# Design review: a nanobody against a BON domain-containing protein

Target, a BON domain-containing protein from the Rhizobium/Agrobacterium group: MLGFPAFTGHDEPGRQGHSDAATRASVESALHAAADIEAGEITVSISGSYVILEGFVRRRADVERAIEIAEGVVGRGYVRGRLLRR

Starting nanobody: QVQLQESGGGLVQAGGSLRLSCAASGRSISEYSMGWFRQAPGKEREFVAAIISSGNIPYDADSVKGRFAISRDNAKNTVYLQMNSLKPEDTAVYYCAAADGVLAFQRNPSDAYWGQGTQVTVSS

The site spans two helical stretches of the target, around Thr23–Ala30 and Glu68–Val73, together with the loop at Gly75–Arg76 and the N-terminal tail. The nanobody meets it mainly through CDR2 and CDR3. Numbering is sequential along each chain, and all substitutions are in the nanobody.

All structures and binding effects here are predictions and may be mistaken. Each variant is built on and compared with the incumbent, the best design so far.

## 1. p.Val102Arg

Val102 in CDR3 packs against target Phe4 and Val73 and makes backbone hydrogen bonds with target Gly72 and Val73. The variant is inferior by the score. Arginine finds no stable partner and the nanobody shifts, probably because a long, charged side chain suits this nonpolar spot poorly.

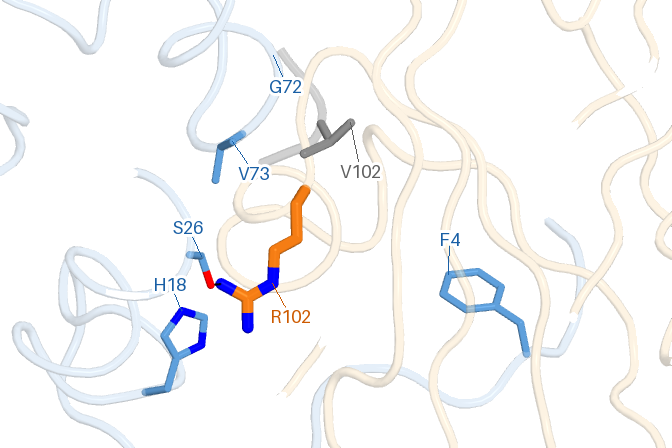
p.Val102Arg near target Phe4, Gly72 and Val73, with the old side chain gray, the new one orange and target residues blue. In every panel, a dashed line is a polar contact in that particular model; the discussion ignores those that don't recur across predictions.

## 2. p.Tyr59Trp

Tyr59 in CDR2 lies against target Leu2, Gly3 and Phe4 and hydrogen-bonds to the target's Ser26 backbone. The score is essentially unchanged, so tyrosine stays. Tryptophan keeps the packing, adds target Ala30 and bonds to the Gly3 backbone instead. Either aromatic ring appears to serve.

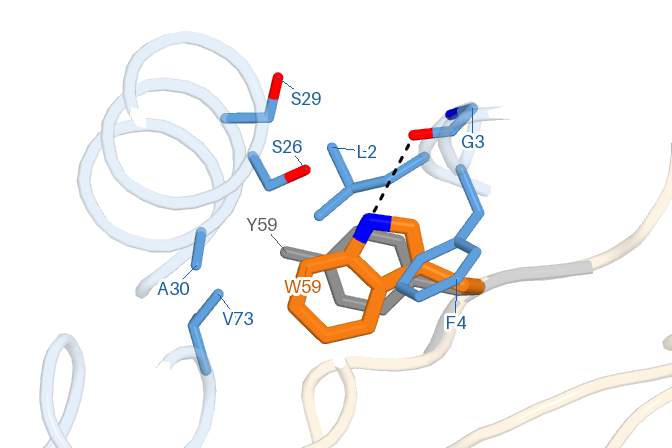
p.Tyr59Trp near target Phe4, Ser26 and Ala30.

## 3. p.Gly101Lys

Gly101 in CDR3 only grazes target Glu71–Gly75. By the score, lysine is far inferior. No reliable binding pose emerges, which suggests that the loop needs glycine's small size or backbone freedom here.

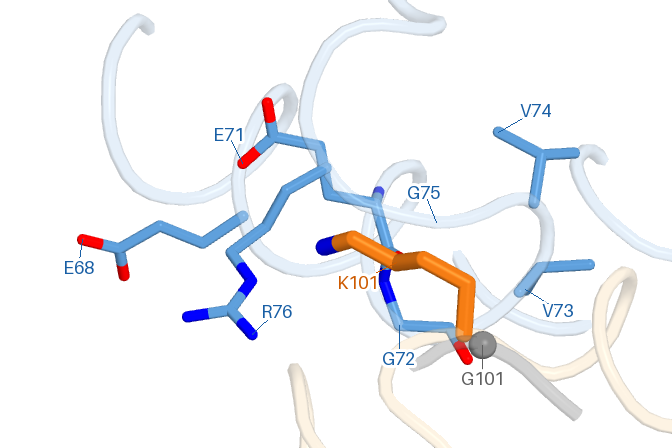
p.Gly101Lys overlaid on the incumbent's pose, beside target Glu71–Gly75.

## 4. p.Pro58Thr/p.Gln106Leu

Pro58 in CDR2 touches target Met1, while Gln106 in CDR3 packs against target Ala6 and Phe7 and hydrogen-bonds to their backbone. The pair scores about level with the incumbent and is not kept. Thr58 has no lasting contact. Leu106 preserves the packing, but its hydrocarbon side chain cannot supply the hydrogen bonds.

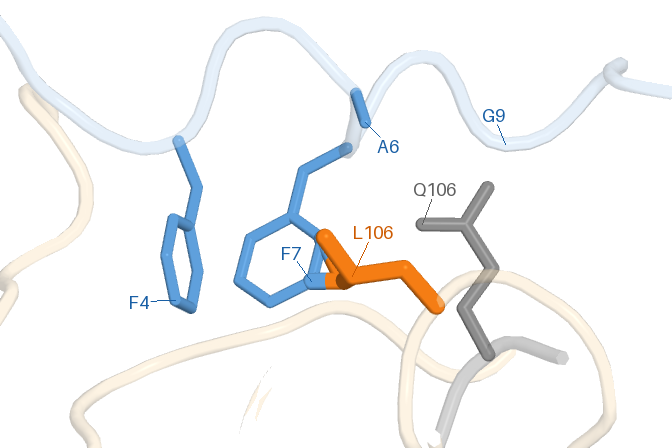
p.Gln106Leu near target Ala6 and Phe7.

## 5. p.Tyr59Asp/p.Val102Gln

Tyr59 and Val102 both rest against target Phe4, and Val102 also bonds to the target's Gly72–Val73 backbone. This variant is far inferior by the score, with no dependable pose. Putting polar groups in place of both nonpolar surfaces may undo the packing, though the two effects cannot be separated.

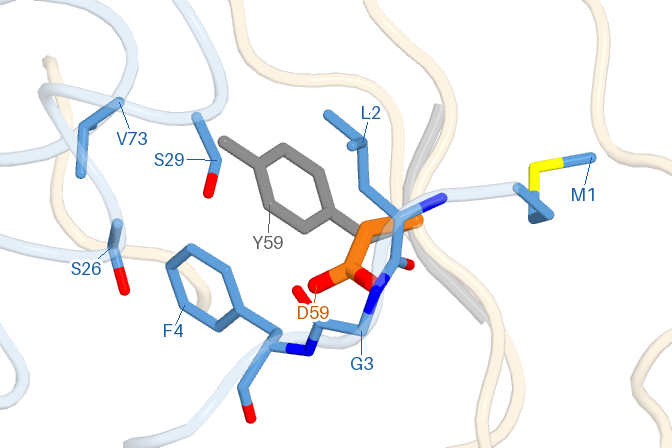
p.Tyr59Asp overlaid on the incumbent's pose, near target Phe4 and Ser26.

## 6. p.Pro58Thr

Pro58, which touches target Met1, now changes alone. The variant is superior by the score and becomes the incumbent. Thr58 holds no steady contact, but the nanobody's Ser54 backbone gains a hydrogen bond to target Arg65, and its Arg107 gains one to target Thr23. Some packing on target Phe4 and Phe7 is lost.

Removing proline's backbone constraint may let the loops settle differently. The comparison also implies that Leu106 offsets this gain in variant 4.

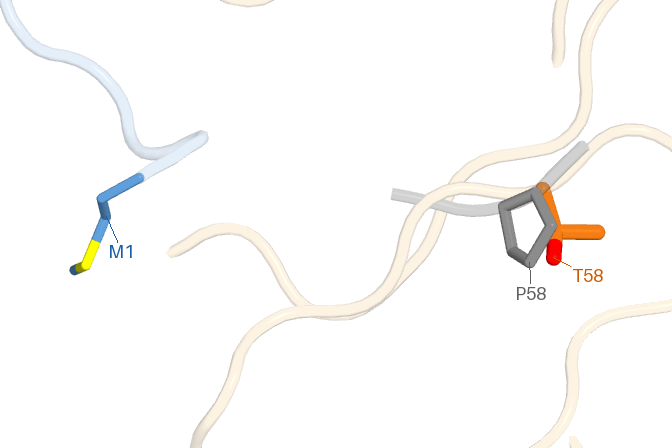
p.Pro58Thr near target Met1.

## 7. p.Gly55Ser/p.Val102Met

Gly55 in CDR2 brushes target Arg65, and Val102 packs on target Val73 while bonding to the Gly72–Val73 backbone. Together the substitutions are far inferior by the score. Ser55 remains marginal, and Met102 keeps valine's contacts and adds target Phe4. The contacts explain neither the drop nor which substitution causes it.

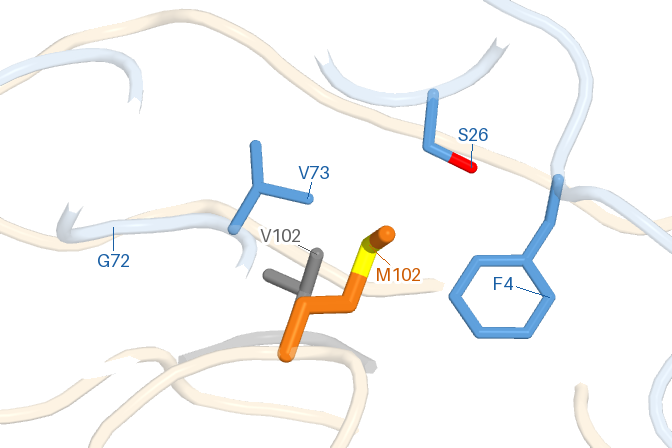
p.Val102Met near target Phe4, Gly72 and Val73.

## 8. p.Ile57Val

Ile57 in CDR2 packs against target Ala30, Ala34 and Ile69. Valine proves superior by the score and is carried forward. It keeps both alanines but no longer reaches Ile69, and hydrogen bonds from the nanobody's Ser54 and Tyr59 to the target backbone disappear. Those losses do not explain the gain, though a shorter side chain may sit more comfortably here.

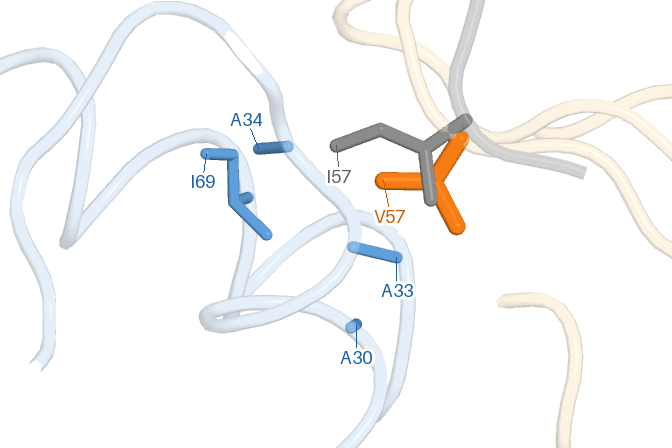
p.Ile57Val near target Ala30, Ala34 and Ile69.

## 9. p.Asp100Gly/p.Arg107Pro

In CDR3, Asp100 packs on target Gly75 and bonds to the Arg76 backbone. Arg107 lies against target Phe7 and His18 and hydrogen-bonds to His18 and Thr23. The score ranks the pair far inferior, and no credible pose remains. Both polar side chains are gone and proline may distort the loop, but neither substitution can be singled out.

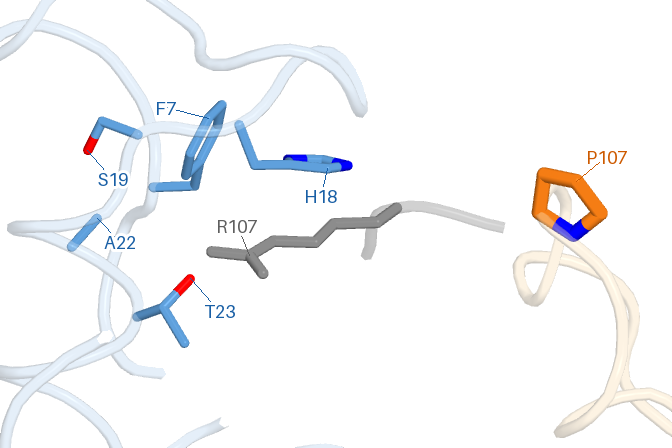
p.Arg107Pro overlaid on the incumbent's pose, near target Phe7, His18 and Thr23.

## 10. p.Arg107Ser

Here Arg107 alone changes, with its contacts to target Phe7, His18 and Thr23. The result is inferior by the score. Serine only skims target Gln16–His18 and seems too short to reproduce arginine's packing and hydrogen bonds.

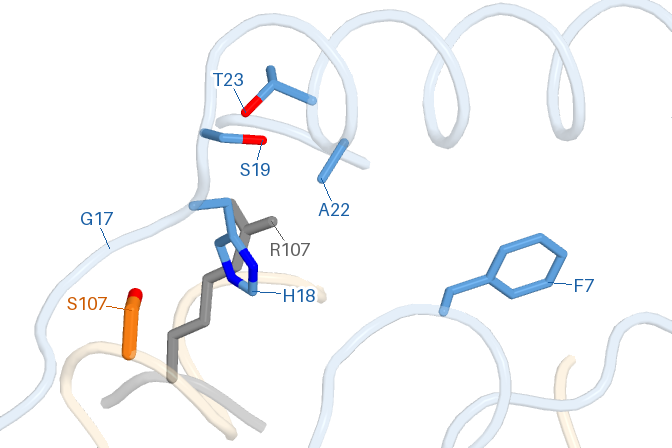
p.Arg107Ser near target His18 and Thr23.

## 11. p.Val57Met

Val57 sits on target Ala30 and Ala34. Methionine is far inferior by the score. It contacts target Ser29, Ala30 and Ala33, leaving Ala34, while the nanobody's Ile52 loses target Ile69. With valine ahead of isoleucine and methionine well behind valine, the position appears to favor a compact side chain.

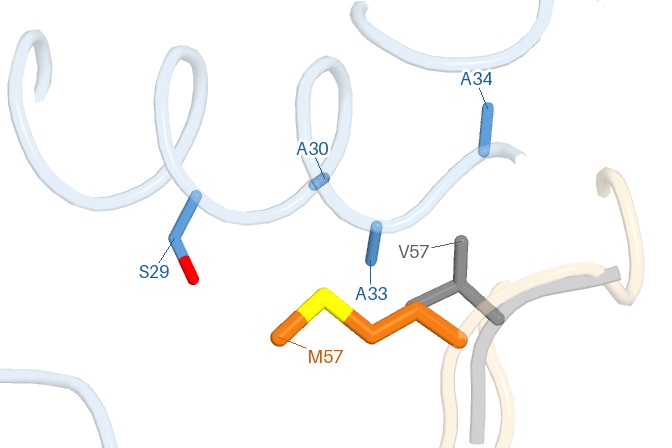
p.Val57Met near target Ser29, Ala30, Ala33 and Ala34.

## 12. p.Ser33Tyr

Ser33 in CDR1 hydrogen-bonds to the backbone of target Gly72. By the score the variant is far inferior, and the model finds no convincing pose. A bulky ring probably cannot fit where serine's small hydroxyl approaches the helix.

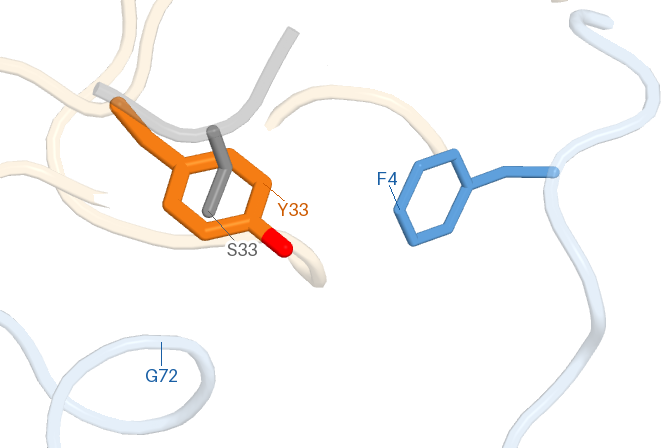
p.Ser33Tyr near target Phe4 and Gly72.

## 13. p.Val102Leu

Val102 packs on target Val73 and pairs with the Gly72–Val73 backbone. Leucine is far inferior by the score. The backbone bonds survive, but the side chain packs on target Phe4 instead of Val73. Every replacement tried here is larger and lacks valine's β-branch, so shape likely matters as well as hydrophobicity.

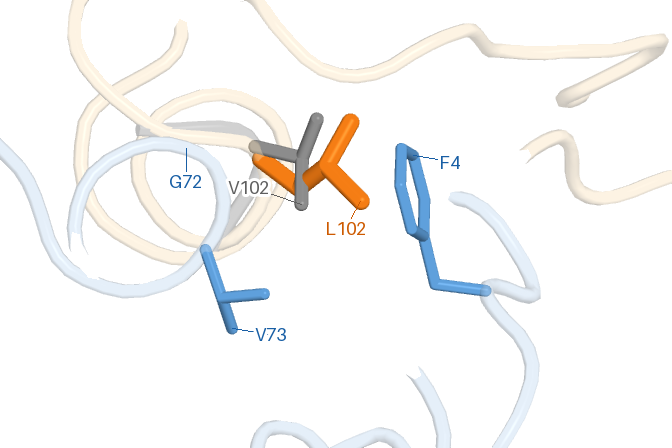
p.Val102Leu near target Phe4, Gly72 and Val73.

## 14. p.Tyr59Ile

In the incumbent, Tyr59 packs against target Phe4 and Pro5. The score places isoleucine as far inferior. It makes no persistent contact, the pose moves, and the nanobody's Leu103 loses target Ser26. Since tryptophan is tolerated, a broad aromatic face seems to be what this position needs.

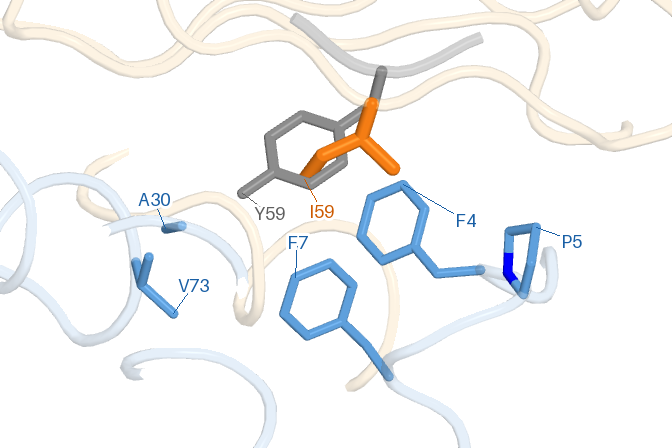
p.Tyr59Ile near target Phe4 and Pro5.

## 15. p.Glu31Tyr/p.Asn56Gly

Glu31 in CDR1 grazes target Arg76, and Asn56 in CDR2 lightly touches target Ala34, Arg65 and Ile69. The pair is superior by the score and becomes the incumbent. Tyr31 packs on Arg76, as aromatic rings often do with arginine. Gly56 makes little contact, but the nanobody's Ser54 and the backbone of its Gly55 gain hydrogen bonds to Arg65, perhaps because glycine eases the turn. Either substitution, or both, could be responsible.

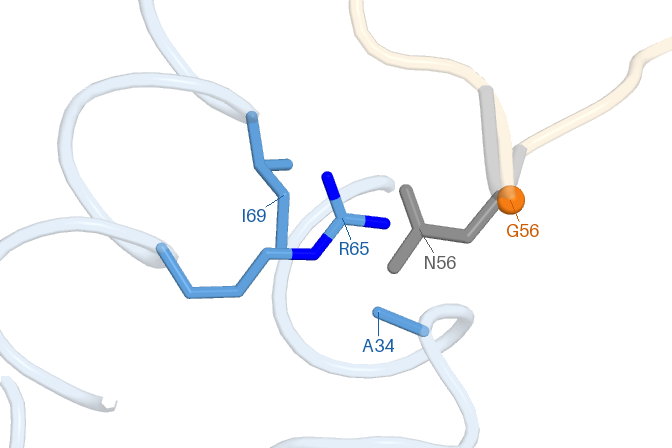
p.Asn56Gly near target Ala34, Arg65 and Ile69.

## 16. p.Ser53Arg

Ser53 in CDR2 makes only glancing contact with target Gly72. Arginine is inferior by the score and is not retained. It packs on target Glu71 and forms a salt bridge with it, but also lies close to target Arg76. Repulsion between the positive charges may outweigh the new pairing.

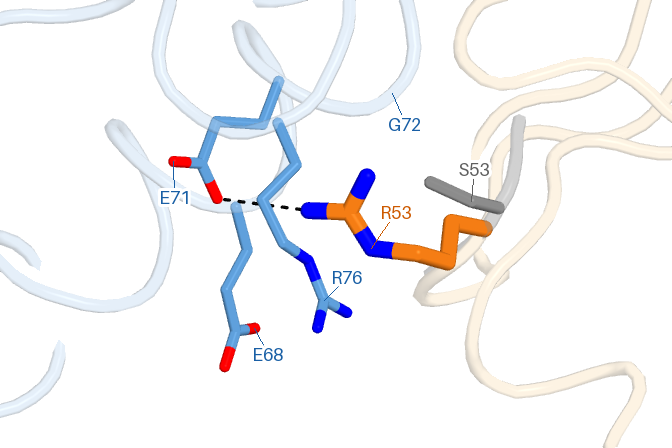
p.Ser53Arg near target Glu71 and Arg76.

## The final design

The best design is variant 15, which carries p.Glu31Tyr/p.Asn56Gly/p.Ile57Val/p.Pro58Thr relative to the start. It is far superior to the starting nanobody by the score, and its interface is predicted with confidence.

Final nanobody: QVQLQESGGGLVQAGGSLRLSCAASGRSISYYSMGWFRQAPGKEREFVAAIISSGGVTYDADSVKGRFAISRDNAKNTVYLQMNSLKPEDTAVYYCAAADGVLAFQRNPSDAYWGQGTQVTVSS

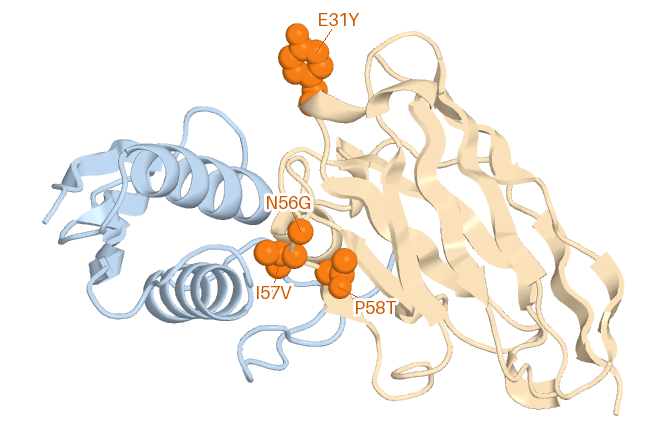
The final complex, with the target pale blue, the nanobody pale orange and the side chains that differ from the start as orange spheres.

## What this target wants

The predictions favor a close fit around target Gly72 and Val73. The nanobody's Val102 and Leu103 pair with that backbone, Ser33 bonds to it and Ile52 packs alongside, while Gly101 appears to need to stay small. On either side, Asp100 bonds to the target's Arg76 backbone, and the long, polar Arg107 reaches target His18 and Thr23. The nanobody's Phe47, Phe105 and Gln106 cover target Phe4.

In CDR2, the predictions favor compact Val57 against target Ala30 and Ala34, threonine over proline at 58, and an aromatic residue at 59, although Tyr59 has no steady contact in the final model. Tyr31 and Gly56 are favored as a pair, with Tyr31 on target Arg76 and the CDR2 turn bonded to target Arg65.

The changes to avoid are bulk at nanobody positions 33, 57, 101 and 102, loss of the ring at 59, a short side chain at 107, and arginine at 53 beside target Arg76. Added contacts alone are a poor guide to predicted binding, and two of the gains come from single substitutions that touch the target less.